# Side-chain swaps in an antibody Fv against YoeB

The target is the putative mRNA interferase YoeB: MSLYNLKFTKKSFKDFQKLKSEKLDNKARKLWTELKNNPRPISSEKLVGNLKGCYSLRINIKHRLIYEIFEDEKIVLIISLSGHYE

The starting Fv, numbered sequentially along each chain, is: VH: EVQLVESGGGLVKPGGSLRLSCAASGFTFSSFSMNWVRQAPGKGLEWVGRIKSKSAGGPTDYAAPVKGRFTISRDDSKNTLYLQMNSLKSEDTAVYYCTTSVQWTENSPALNYWGQGTLVTVSS VL: QSVLTQPPSVSGAPGQRVTISCTGSSSNIEGYLFVYWYQQLPGTAPKLIIYGDDKRASGVPDRFSASKSGPSASLAITGLQAEDEADYYCQSKLIGGGGALVFGTGTKVTVL

Here is the predicted structure of the unmutated complex.
Amino acid sequence: MSLYNLKFTKKSFKDFQKLKSEKLDNKARKLWTELKNNPRPISSEKLVGNLKGCYSLRINIKHRLIYEIFEDEKIVLIISLSGHYE
Amino acid sequence: EVQLVESGGGLVKPGGSLRLSCAASGFTFSSFSMNWVRQAPGKGLEWVGRIKSKSAGGPTDYAAPVKGRFTISRDDSKNTLYLQMNSLKSEDTAVYYCTTSVQWTENSPALNYWGQGTLVTVSS
Amino acid sequence: QSVLTQPPSVSGAPGQRVTISCTGSSSNIEGYLFVYWYQQLPGTAPKLIIYGDDKRASGVPDRFSASKSGPSASLAITGLQAEDEADYYCQSKLIGGGGALVFGTGTKVTVL
């Protein structure tokens, strides 16, 4: 069993403030807390193209949690919490 | 003892092709990612690409300048890493190293084993 | 464009301390990812000297040390010796690059 440390980019920190104003902060917290123990839940999608190597979890119809796993560092880096990623 | 030996370098004209090999020994080759790193004469190190182990599915990744022109492959039965270079340009002139992170420490692996390199010269 | 920027050269007299900086954008070195350091003696392949930000590789003298603070990493050589004259590279992973590696621009250390 491996625990991962969560880290947040400056962008994801700003995105989280927006989610709080939309009352989605508890949903986001639940999602990223799950990643500490299971960084590849069944509901995650691998991304392609410019985000190859990243994963996505849906927060709601408008927003996704975009993250990357760094196995050596034992880090899940939360890259973005807002909007669809193209 | 871990050993990596590159071969196949030489002189090639722009637009030409060349295939490099890296013979590996002293570790379980099939279990590790393998990388190509190049260094133009008098210049710094530049990562070229990587192929992951078979157990990770064998995916490849490439630096932008070589994507679409270079192909990394491996033959685990021969303990050999390959770099197929097509559509060569003068800026591809470099010493090419194969390198890997064969390790177990409590810390993250790093590129701790390097070959001696093989020189590729692209010149008309 | 992810670049790890190093000074082109540093110099010191024997016995002195020199430091080499390695500065990245927030995309690769902002304290999240490990930094690795390599020594390349003239005419030879690079050699790993520091891994995991601050751990010396086997056989590396303890006069080599490294640290990281925010977007900046530093390699220090104390008790500078003639054999330390080499090129030094930092290296990390690219955030969002699927594990792609990025090397620093390189620093030539000259022993005066």

All structures and binding effects here are computed predictions, not experimental findings.

## VL F34->Y and VL G96->R

Binder residues are marked VH or VL, and unmarked ones are the target's. VL F34 in CDR-L1 touches D72 and E73 and makes a backbone hydrogen bond with E73, while VL G96 in CDR-L3 makes one with E68. Imagine swapping both: how would affinity compare with the starting design's?

Predicted affinity is higher, so this becomes the template, the design to build on until another beats it. VL Y34 rests against E73, and VL R96 keeps the E68 bond and reaches I79, while VH T60, VH D61 and VL G98 let go of K52. The added reach may help, but neither swap can be credited alone.

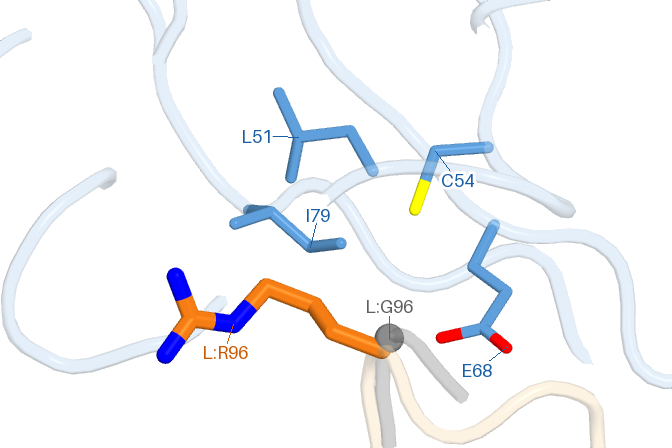
VL G96->R with target L51, C54, E68 and I79, showing the old side chain in gray, the new in orange and the target in blue. Throughout, dashed lines are the polar contacts of just the one model drawn; the description keeps to bonds found in a majority of the models.

## VH S108->T

VH S108 in CDR-H3 only grazes D72. Does threonine improve affinity?

Yes, predicted affinity is far better, and this is the new template. VH T108 has no lasting contact itself, but the Fv repositions: VH A56 meets E71, VH S101 hydrogen-bonds to D72 and VH Q103 leans on D72, replacing contacts from VH N107 and VH P109. The branched side chain may act indirectly by shaping the loop.

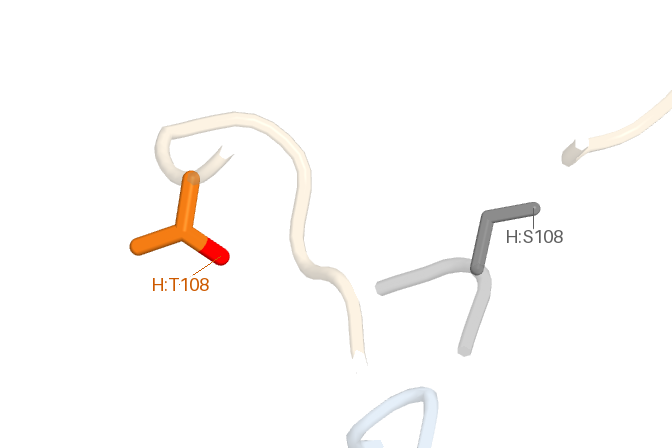
VH S108->T, with the old binder laid onto the new pose and no target residue close enough to draw.

## VL E30->W and VL R96->Y

VL E30 in CDR-L1 touches K10 and hydrogen-bonds to its backbone. VL R96 now touches L51 and I79 and keeps its E68 bond. Do two aromatics leave binding better or worse?

Far worse, by prediction. VL Y96 preserves arginine's contacts, but VL W30 loses K10, and the Fv moves, giving up the newly gained VH contacts. Losing either charge could contribute.

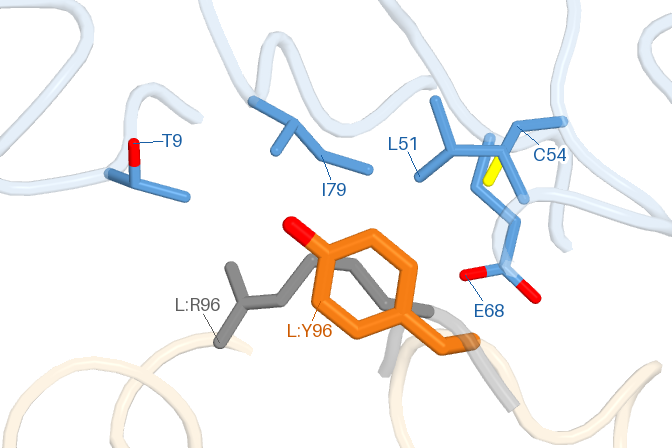
VL R96->Y with target T9, L51, C54, E68 and I79.

## VL I95->K

VL I95 in CDR-L3 lies against L77 on a target strand. With lysine there, how would affinity compare?

It is predicted to be far lower, and no reliable binding arrangement emerges. A charged group probably suits this hydrophobic spot poorly.

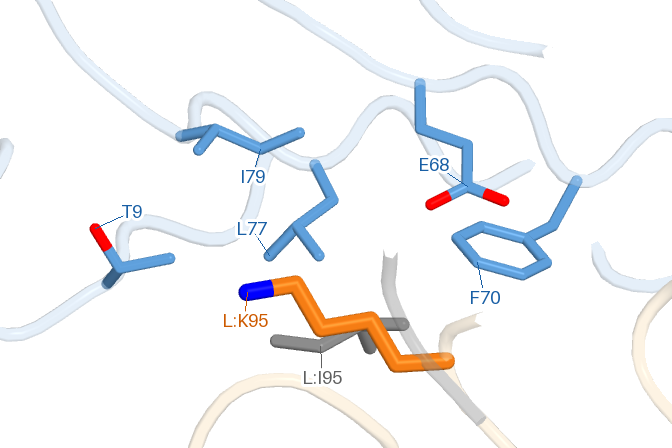
VL I95->K with target T9, E68, F70, L77 and I79.

## VL I95->L

Does leucine, an isomer of the isoleucine touching L77, give better affinity?

No, predicted affinity is far poorer, although VL L95 keeps L77 and adds F70. The contacts do not explain the drop; isoleucine's exact shape may matter as well as its hydrophobicity.

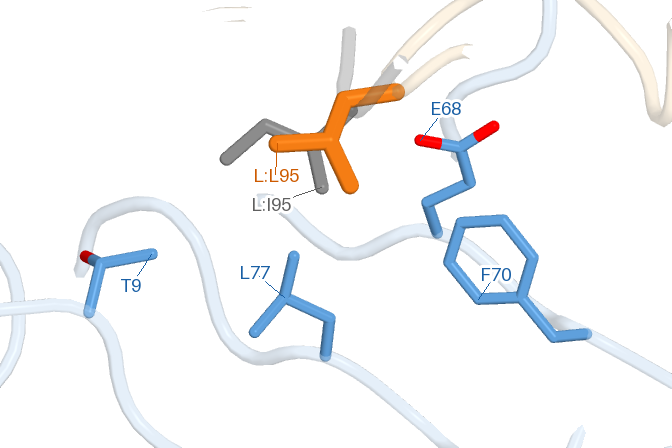
VL I95->L with target T9, E68, F70 and L77.

## VH S33->R and VH V102->Y

VH S33 in CDR-H1 brushes D72, and VH V102 in CDR-H3 brushes D72 and E73. With both enlarged, does the Fv hold the target more tightly or less tightly than the template does?

Far less tightly, according to the prediction. VH R33 forms a salt bridge with D72, but VH Y102 finds no stable partner, and the Fv shifts, detaching VH A56, VH S101 and VH Q103. The added bulk may displace more than the salt bridge repays.

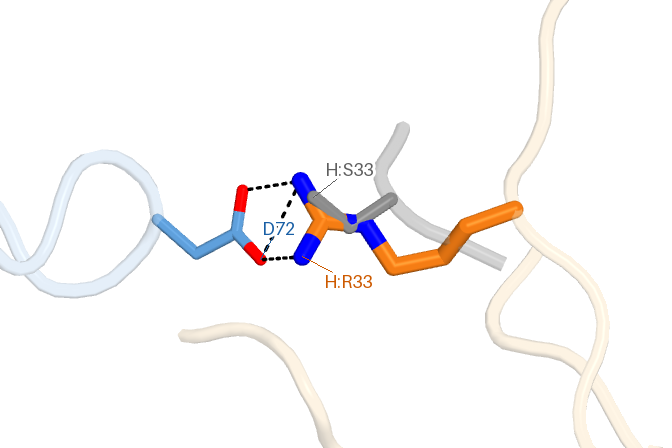
VH S33->R with target D72.

## VH Q103->Y

VH Q103 in CDR-H3 leans on D72. Suppose it becomes tyrosine: what happens to affinity?

Predicted affinity falls sharply. VH Y103 makes no consistent contact, VH W104 loses D72 and E73, and VH A56 leaves E71. A rigid ring seems to fit this acidic turn less well than a flexible amide.

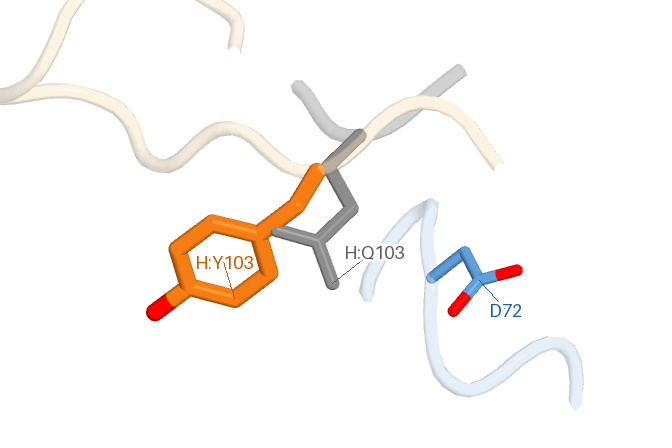
VH Q103->Y with target D72.

## VL R96->L

VL R96 touches the hydrophobic L51 and I79 and bonds to E68 through its backbone. Does leucine improve affinity?

No, it is computed to be far poorer. VL L96 retains E68 and I79 but loses L51, and the Fv moves, shedding VH contacts with E71 and D72. Arginine's length, or its charge near E68, may help hold the orientation.

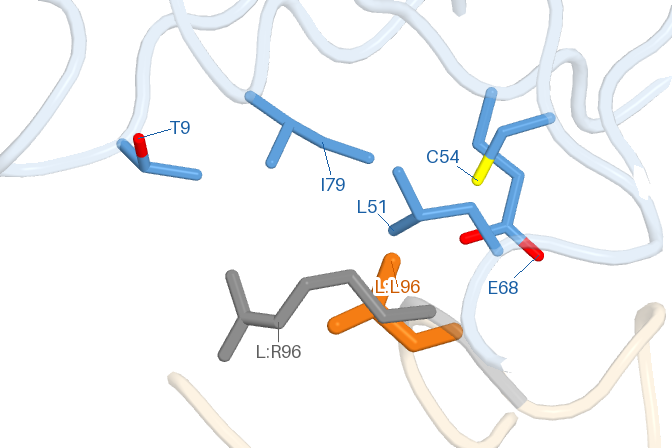
VL R96->L with target T9, L51, C54, E68 and I79.

## VH A56->K

VH A56 in CDR-H2 sits against E71. Is binding better or worse with lysine?

Worse, in the prediction. VH K56 never settles against E71, and the Fv reorients, pulling VH S101, VH Q103 and VH W104 off D72. This close approach may need a small residue more than an opposite charge.

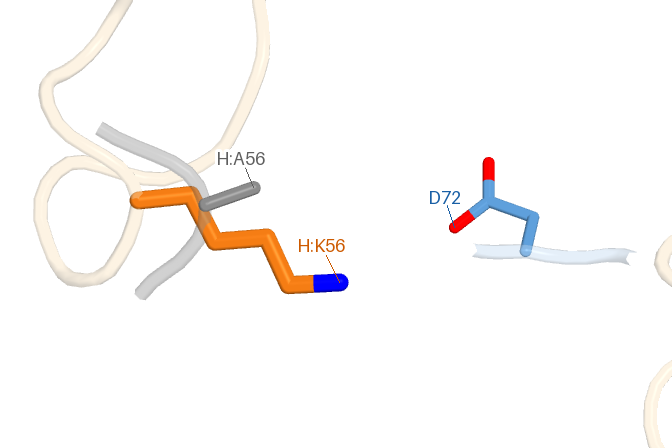
VH A56->K with target D72, the old binder laid onto the new pose.

## VL L33->V

VL L33 in CDR-L1 touches K7 and F70. Imagine valine in its place: how would affinity compare?

Modelled affinity is far lower, and the Fv cannot be placed with confidence. Valine may be too short to cover both strand residues.

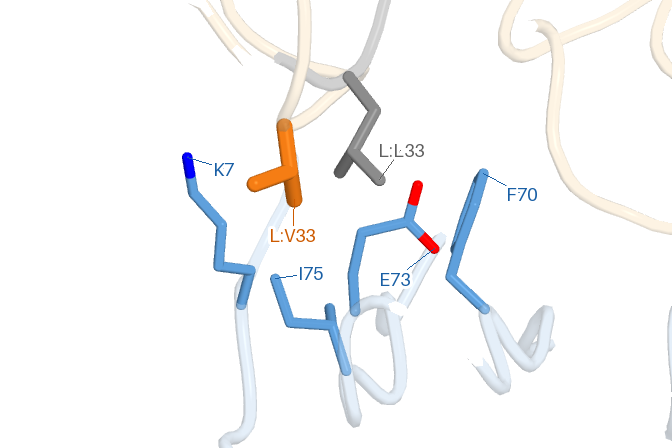
VL L33->V with target K7, F70, E73 and I75.

## VH V102->H

VH V102 only skims D72 and E73. Does histidine give better affinity?

No, far poorer affinity is predicted. VH H102 has no persistent contact, VH A56 loses E71 and VH T105 loses K74. As with tyrosine, a ring here may disturb the shape of CDR-H3.

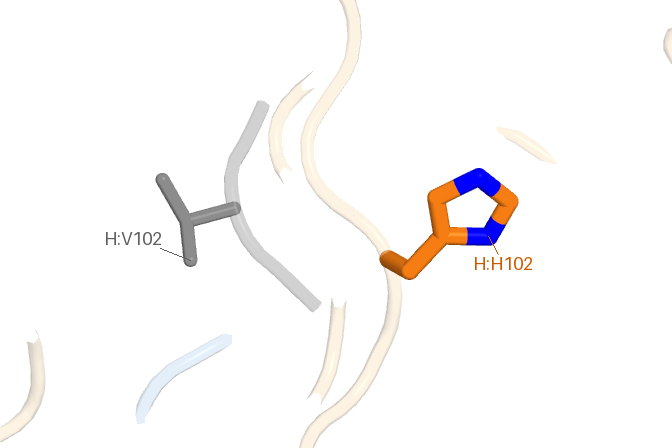
VH V102->H, with the old binder laid onto the new pose and no target residue near enough to draw.

## VH A56->V and VL Y36->D

VH A56 touches E71, and VL Y36 in CDR-L1 hydrogen-bonds to E73. Do these swaps leave binding better or worse?

Predicted binding is far worse, with no dependable model of the complex. Aspartate could repel E73 and valine could crowd E71, but their effects cannot be separated.

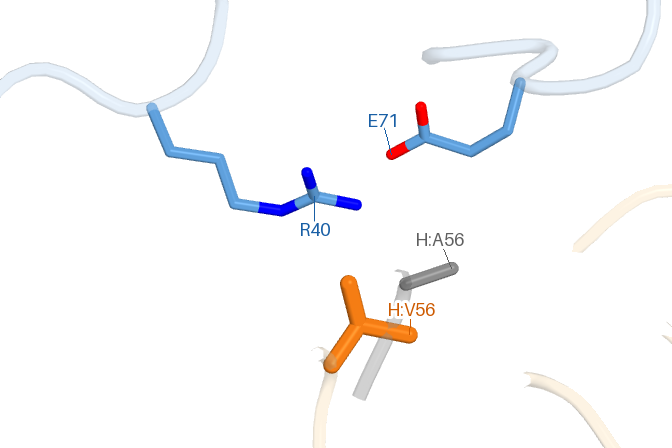
VH A56->V with target R40 and E71, the variant laid onto the earlier design's pose.

## VH W104->K and VL Y34->F

VH W104 in CDR-H3 touches E73 and shares a backbone hydrogen bond with D72. VL Y34 touches K7, E73 and I75. With both swapped, how would affinity compare?

It is predicted to be far lower, and the binding geometry is uncertain. Losing tryptophan's broad ring, tyrosine's hydroxyl or both may loosen the hold around E73.

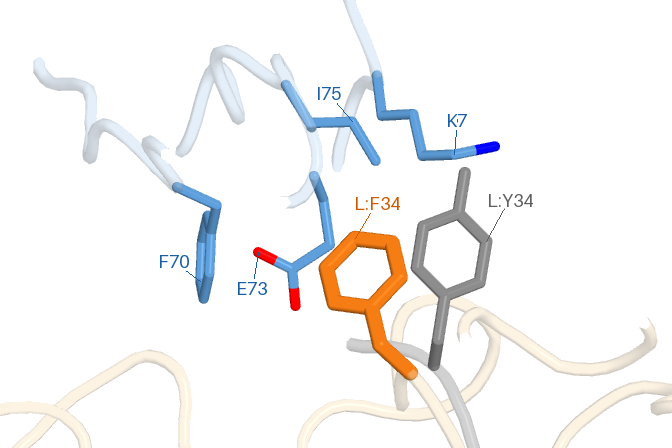
VL Y34->F with target K7, F70, E73 and I75.

## VL E30->Q

VL E30 lies against K10 and bonds to its backbone. Does the similarly sized glutamine improve affinity?

No, predicted affinity is poorer. VL Q30 drifts from K10, although VL Y32 picks up that backbone bond. Since tryptophan also loses K10, the negative charge probably helps secure this contact.

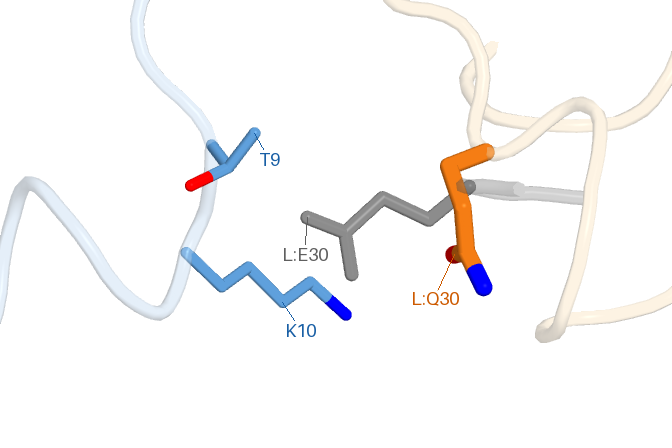
VL E30->Q with target T9 and K10.

## VL R96->G and VL G99->Y

Both CDR-L3 residues make backbone hydrogen bonds with E68, and VL R96 also touches L51 and I79. Is binding better or worse after both swaps?

It is modelled as far worse, with no trustworthy placement of the Fv. Glycine removes arginine's reach, and tyrosine may hinder a turn that needs glycine's flexibility; either could be responsible.

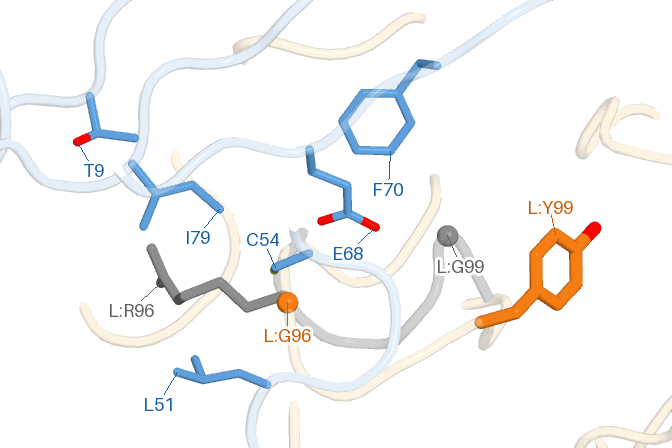
VL R96->G and VL G99->Y with target T9, L51, C54, E68, F70 and I79.

## VL L33->T and VL I95->V

VL L33 covers K7 and F70, and VL I95 covers L77. Picture both shortened: how would affinity compare?

Predicted affinity is far lower. VL T33 keeps only F70, VL V95 still meets L77, and contacts with D72, K74 and K10 lapse elsewhere. The smaller pair probably fills the space over the strands less well.

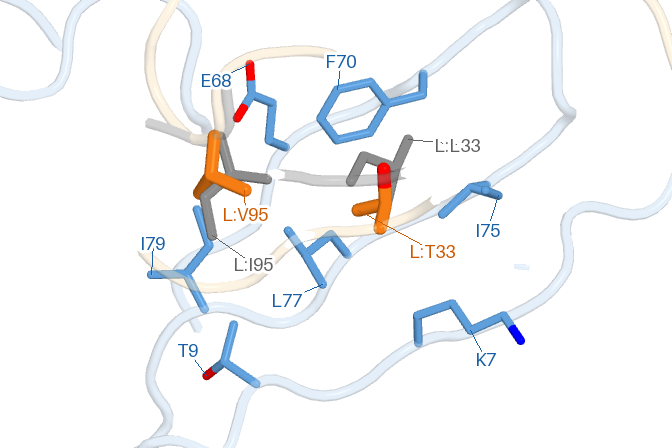
VL L33->T and VL I95->V with target K7, T9, E68, F70, I75, L77 and I79.

## VL Y34->Q and VL K93->H

VL Y34 touches K7, E73 and I75. VL K93 in CDR-L3 lies along F70 and E73 and forms salt bridges with D72 and E73. Do these swaps give better affinity?

No, the prediction is far poorer, and no convincing complex forms. Histidine is shorter and mostly neutral, and glutamine lacks a ring, so either may weaken the grip on the acidic turn.

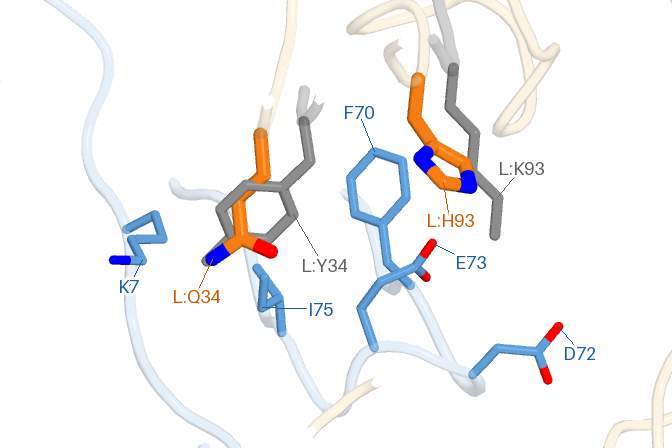
VL K93->H and VL Y34->Q with target K7, F70, D72, E73 and I75.

## VL R96->V

VL R96 spans L51 and I79 while its backbone bonds to E68. Does valine leave binding better or worse?

Far worse, as computed. VL V96 keeps E68 and L51 but trades I79 for C54, and the Fv moves, losing VH contacts with E71 and D72. As with leucine, the backbone bond alone seems insufficient without arginine's length or charge.

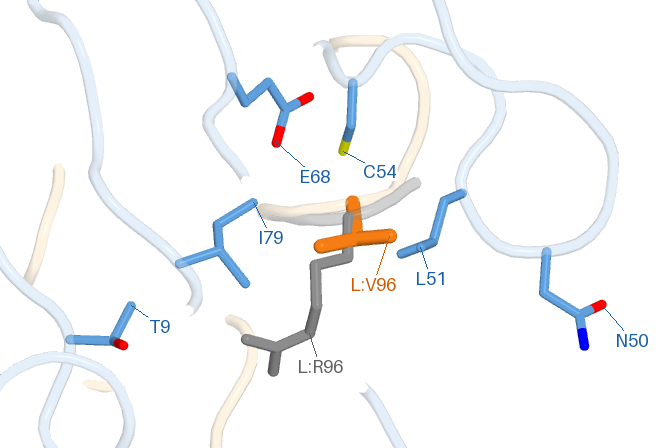
VL R96->V with target T9, N50, L51, C54, E68 and I79.

## What YoeB wants from a binder

The best design carries VL F34->Y, VL G96->R and VH S108->T. It is predicted to bind far better than the start, with a moderately confident interface.

Its sequence is: VH: EVQLVESGGGLVKPGGSLRLSCAASGFTFSSFSMNWVRQAPGKGLEWVGRIKSKSAGGPTDYAAPVKGRFTISRDDSKNTLYLQMNSLKSEDTAVYYCTTSVQWTENTPALNYWGQGTLVTVSS VL: QSVLTQPPSVSGAPGQRVTISCTGSSSNIEGYLYVYWYQQLPGTAPKLIIYGDDKRASGVPDRFSASKSGPSASLAITGLQAEDEADYYCQSKLIRGGGALVFGTGTKVTVL

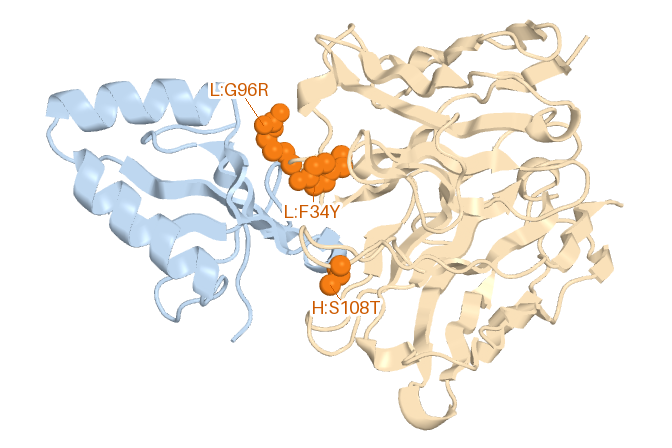
The final complex, with the target in pale blue, the binder in pale orange and side chains that differ from the start as orange spheres.

The predictions favor gripping the acidic E71 to E73 turn from both chains. VL K93 supplies positive charge, VL Y36 and VH S101 supply hydrogen bonds, and VL Y34, VH Q103 and VH W104 fit closely around it, though only VH Q103 among these is tested alone. They also favor a small VH A56 beside E71, and VH V102 and VH T108, which probably support CDR-H3.

On the neighboring strands, the predictions favor precisely shaped hydrophobic residues: VL L33 over K7 and F70, and VL I95 over L77. At the edges they favor an acidic VL E30 by K10 and a long, basic VL R96 across L51 and I79, whose backbone joins that of VL G99 in holding E68.

They disfavor rings at VH 102 and VH 103, lysine at VH 56 or VL 95, and shorter residues at VL 33 or VL 96. Even a new salt bridge or an extra hydrophobic contact can accompany weaker predicted binding, so a swap is best judged by the whole interface it leaves.